A nanobody against a DUF3081 domain-containing protein

The target was a DUF3081 domain-containing protein from Alteromonadales: MQRLFWSEHVMKNELDVKQGLTVFNQVLSKGELQEGKYQWQGLTAWHDIDGYTCYLQHNQVLVTLMFHGKYATDYPNDDAWHQFMKKIKLVAQETSV

The starting nanobody, numbered sequentially rather than by an antibody scheme, was: QVQLVESGGGLVQPGGSLRLSCAASGFNIIFYIMYWVRQAPGKGPEWLSHMGFDPNLKKYTDSVKGRFTISRDNAKNTLYLQMNSLKPDDTAVYYCVAESWLEEGEYYWGQGTQVTVSS

All structures and effects on binding described here were computed, and none was tested by experiment.

The first step, P55L+S100Y+L102R, was predicted to diminish binding. In the binder's CDR3, L102 had rested against target helix residues V17 and K18, and S100 had grazed target H68; P55 in CDR2 had no steady partner. The variant could not be placed with confidence. Arginine beside a lysine may have been unfavorable, but its effect was not isolated.

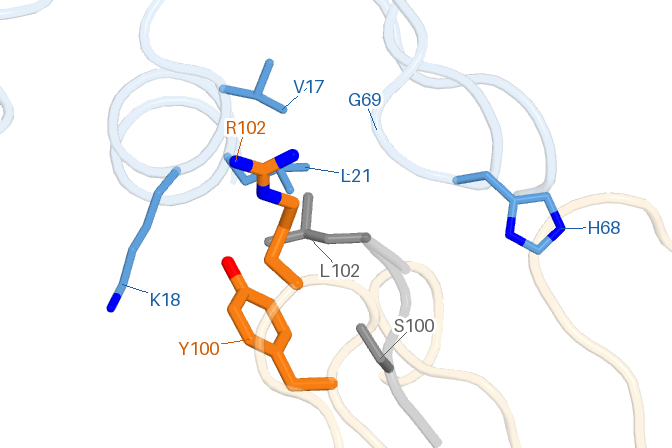
L102R and S100Y are shown near target V17, K18 and H68, with old side chains gray, new ones orange and target residues blue. In every panel, a dashed line is a polar contact in that particular model; the text follows the consensus of the predictions, so the two can differ.

With F31D, in CDR1, predicted affinity decreased. The phenylalanine had lain against target K18 and L21, and no reliable pose emerged without it. Although aspartate can pair with lysine, this patch probably favored a ring covering the leucine and the lysine's hydrocarbon stem.

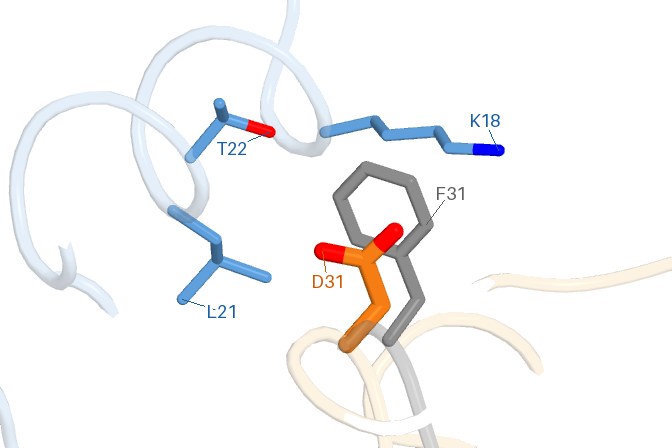
F31D is shown with target K18, L21 and T22.

Next, I30M+L57F+W101G underperformed in silico. Binder I30 had touched target T22, and L57 target D50. W101 in CDR3 had nestled among target L21, L65, M66 and F67, its backbone hydrogen-bonded to that of H68. Exchanging this broad ring for flexible glycine plausibly contributed to the variant's uncertain placement, though the other replacements could have too.

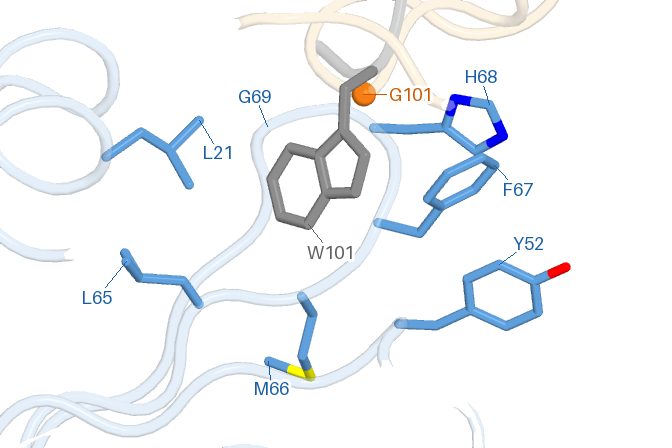
W101G is shown with target L21, L65, M66, F67 and H68.

F53S made the nanobody less likely to bind, by the model. This CDR2 phenylalanine had met a nonpolar cluster of target L21, F24 and C54. Serine, which gave no dependable pose, was presumably too small and polar to cover it.

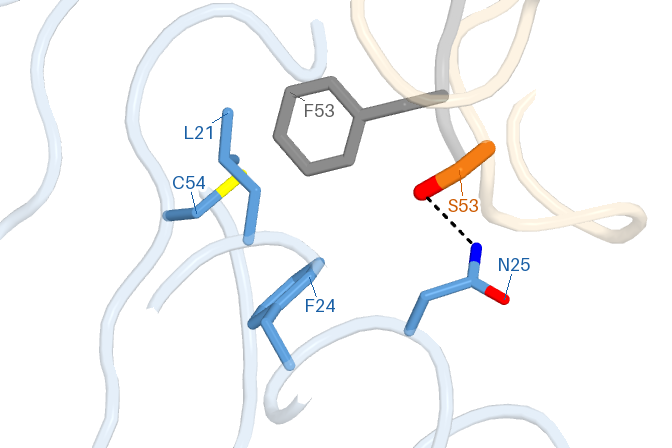
F53S is shown with target L21, F24 and C54.

E104H was predicted to diminish binding. The CDR3 glutamate had leaned on target H68, whereas the variant's contacts were unresolved. An acidic side chain may have suited that histidine better than another imidazole ring.

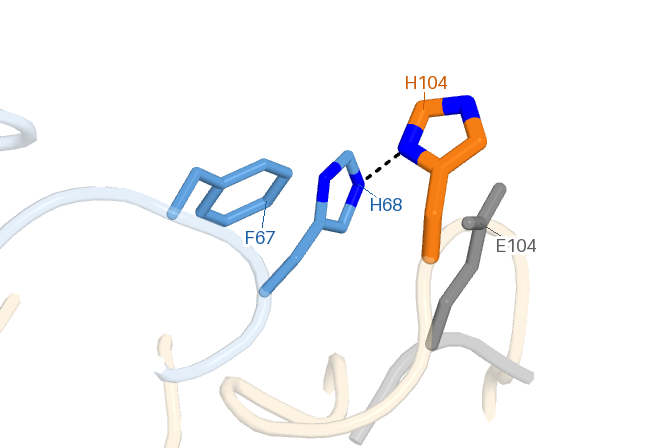
E104H is shown beside target F67 and H68.

Predicted affinity decreased with I30V+F31Y+F53D, and the binding geometry became uncertain. Together, the original residues had covered target K18, L21, T22, F24 and C54. Burying a charge at binder position 53 was a likely cost, consistent with the serine result but inseparable from the CDR1 replacements.

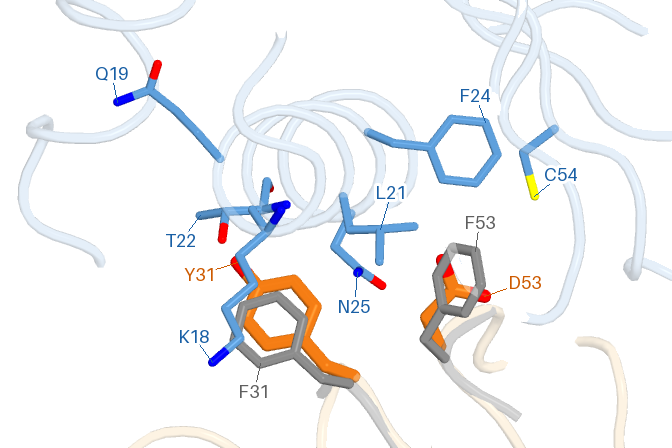
F53D and F31Y, laid onto the earlier design's pose, are shown with target K18, L21, T22, F24 and C54.

S100I underperformed in silico. The binder's serine had only brushed target H68, and the isoleucine variant had no clear placement, so the contacts did not explain the result.

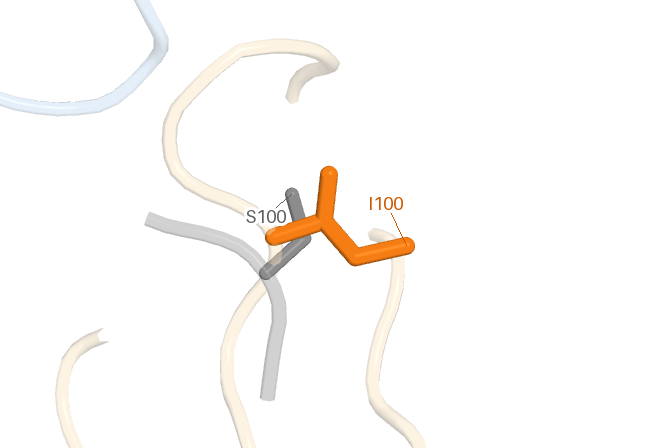
S100I is shown with no target residue close enough to draw.

The I30V+L57F+E104F variant was less likely to bind, by the model. These positions, one in each binder loop, had contacted target T22, D50 and H68, respectively. New rings beside the polar D50 and H68 may have fitted poorly, but there was no trustworthy pose to examine.

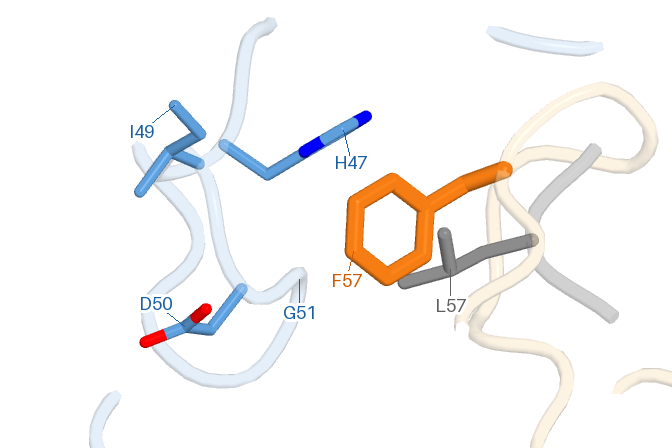
L57F is shown with target H47, I49, D50 and G51.

F53L was predicted to boost binding, and the variant replaced the starting nanobody as the best design so far. Where phenylalanine had reached target L21, F24 and C54, leucine retained only L21, so broader contact did not explain the gain. A smaller but still nonpolar side chain may have let CDR2 settle more comfortably.

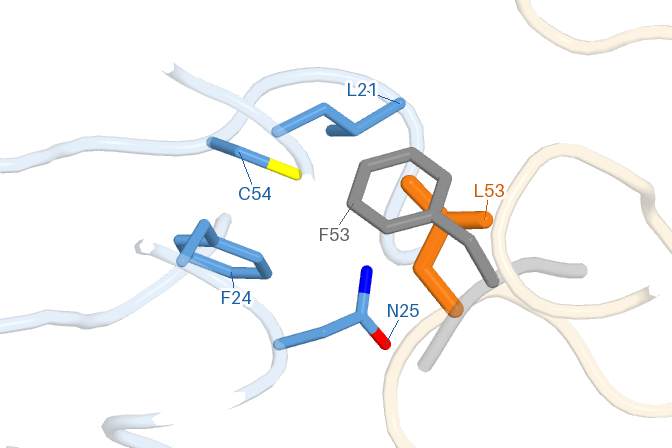
F53L is shown with target L21, F24 and C54.

I33N left predicted affinity about unchanged and was not kept. The CDR1 isoleucine had contacted target Y52 and F67, while asparagine held only F67. Elsewhere, binder H50 gained a hydrogen bond to target Y52, binder W101 met the same tyrosine, and binder L53 reached target F24, perhaps offsetting the loss.

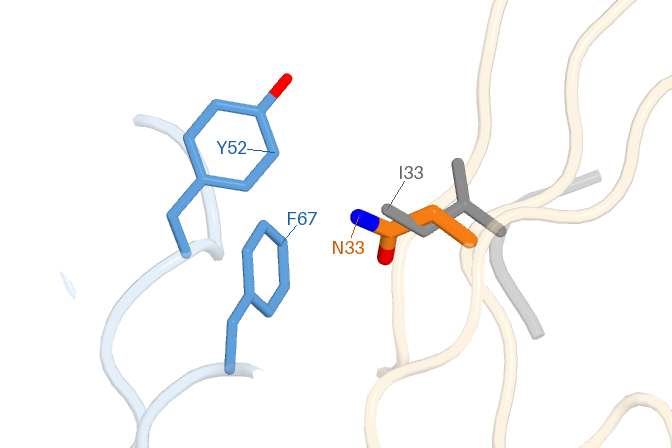
I33N is shown beside target Y52 and F67.

F31D+I33L+L57Y greatly underperformed the best design so far in silico, yielding no convincing complex. It removed the ring from target K18 and L21, a replacement already unfavorable alone. It also reshaped the side chain facing target Y52 and F67 and enlarged the one now against target H47 and D50, at unknown individual cost.

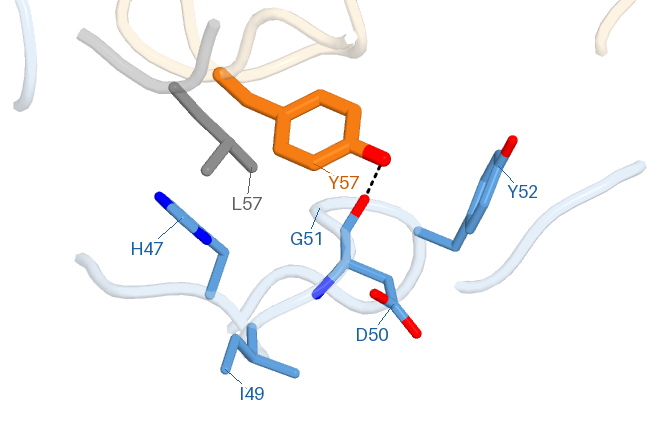
L57Y is shown with target H47, I49, D50, G51 and Y52.

With Y107E, the nanobody was about as likely to bind, by the model, and tyrosine was retained. Neither side chain at this CDR3 position engaged the target steadily, which probably explained the indifference.

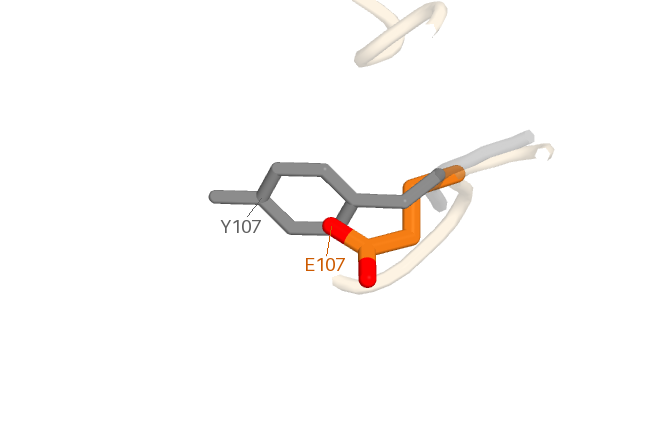
Y107E is shown with no target residue within drawing range.

Predicted affinity increased with I30T+N56D+E103K, and all three replacements were carried forward. Binder I30 had by then only skimmed target N25, whereas T30 hydrogen-bonded to it through its backbone. Binder positions 56 and 103 stayed in marginal contact with target Y38 and H68, respectively. Binder W101 also gained a hydrogen bond to the backbone of target G51 and contact with C54. The loops may have seated better overall, but no single replacement could be credited.

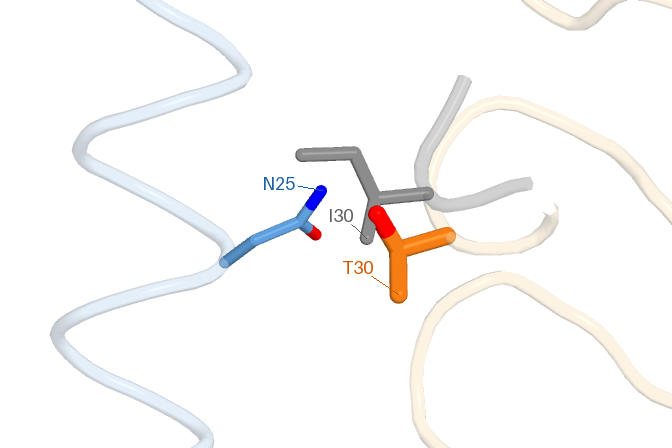
I30T is shown beside target N25.

E104S underperformed the new best design so far in silico. Serine kept the glutamate's contact with target H68 and added a hydrogen bond to it, but a salt bridge between binder K59 and target D50 disappeared. That loss may have contributed; together with E104H, the result also suggested a preference for glutamate's charge or reach.

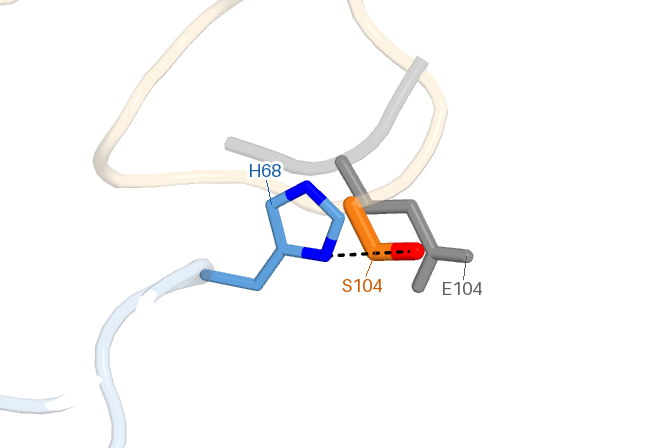
E104S is shown beside target H68.

L57F, now made alone, was predicted to diminish binding sharply. The CDR2 leucine had fitted against target H47 and D50, and phenylalanine left the complex poorly defined. A rigid ring was probably too bulky here, in keeping with every earlier variant carrying an aromatic residue at this position.

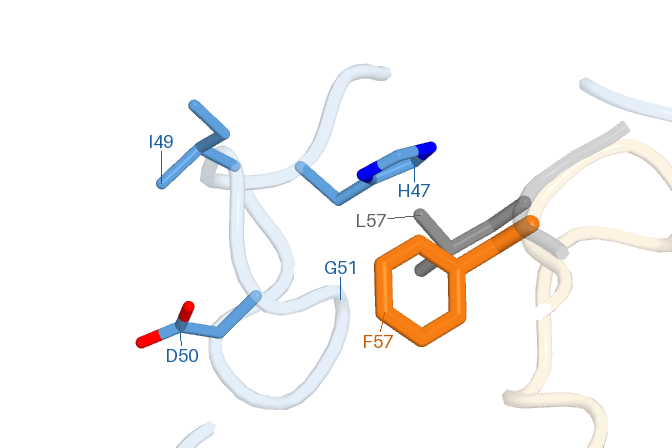
L57F is shown near target H47, I49, D50 and G51.

T30I+L53W+L57V made binding far less likely, by the model, and no pose was well supported. Binder T30 had hydrogen-bonded to target N25, L53 had touched target L21, and L57 had met target H47 and D50. Tryptophan may have crowded the target helix, although the other replacements could have shared the cost.

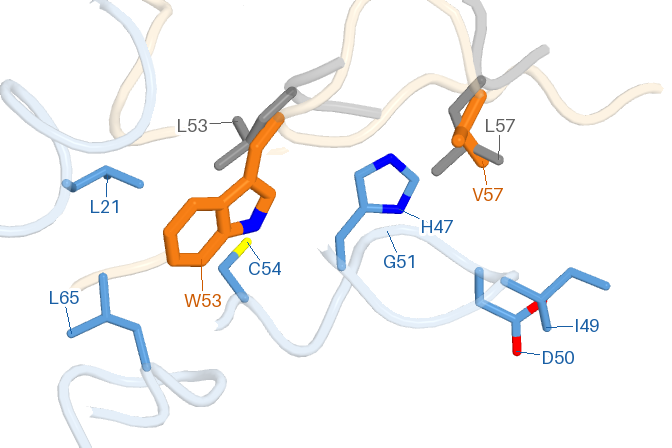
L53W and L57V are shown with target L21, H47, D50 and C54.

On the reversion L53F, predicted affinity decreased steeply. Leucine's contact with target L21 gave way to an uncertain arrangement, even though the starting design had accommodated phenylalanine. This reinforced the inference that a medium-sized nonpolar residue fitted best, perhaps more so after the intervening replacements.

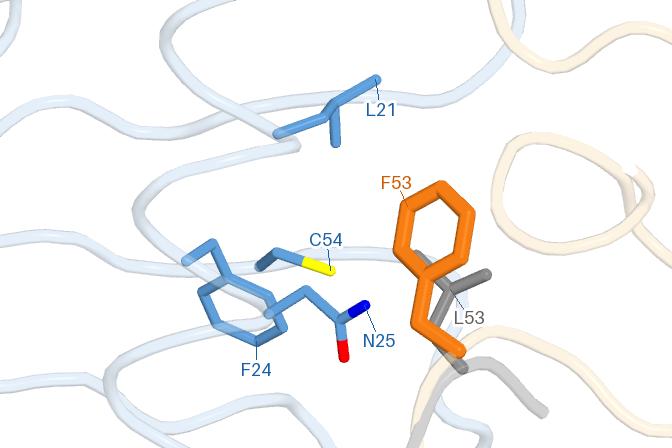
L53F is shown with target L21, F24 and C54.

G52M greatly outperformed the best design so far in silico and was kept. The CDR2 glycine had made no steady contact, whereas methionine lay against G51 and Y52 in a target loop. Its flexible, nonpolar side chain probably filled unused space. The salt bridge from binder K59 to target D50 was lost again, suggesting that it was dispensable.

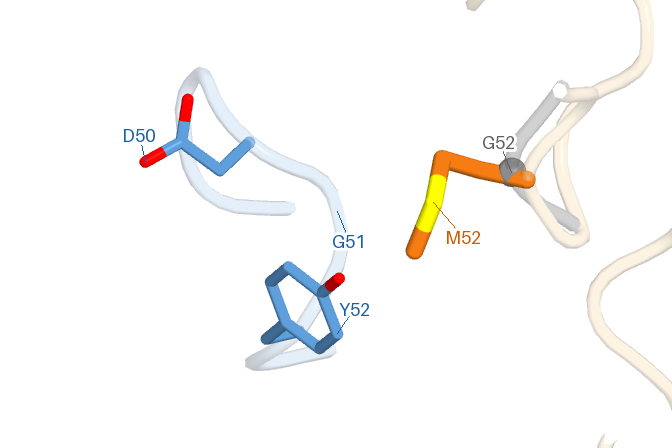
G52M is shown with target D50, G51 and Y52.

The best design overall carried I30T+G52M+F53L+N56D+E103K, had a confidently modeled interface, and far outperformed the start in silico. Its sequence was: QVQLVESGGGLVQPGGSLRLSCAASGFNITFYIMYWVRQAPGKGPEWLSHMMLDPDLKKYTDSVKGRFTISRDNAKNTLYLQMNSLKPDDTAVYYCVAESWLKEGEYYWGQGTQVTVSS

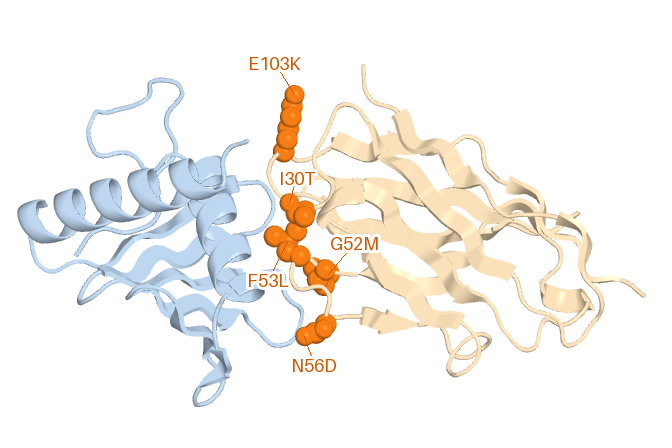
The final complex is shown with the target pale blue, the binder pale orange and side chains differing from the start as orange spheres.

Against this target, the predictions favored a largely nonpolar binding surface. Binder W101 lay among target L21, G51, Y52, C54, M66 and F67, while binder F31 and L102 covered the helix around K18 and L21. Hydrogen bonds ran from the CDR3 backbone to the backbones of target H68 and G69, from the backbone of binder T30 to target N25, and from binder D54 to target H47. The clearest preferences in the binder were for methionine at 52, leucine at 53 and 57, phenylalanine at 31 and glutamate at 104, while 33 tolerated asparagine and 107 glutamate. The predictions argued against aromatic bulk at 53 or 57, a small polar residue at 53, aspartate at 31, isoleucine at 100, and histidine or serine at 104. They also favored keeping W101 and L102, though these were replaced only in combinations.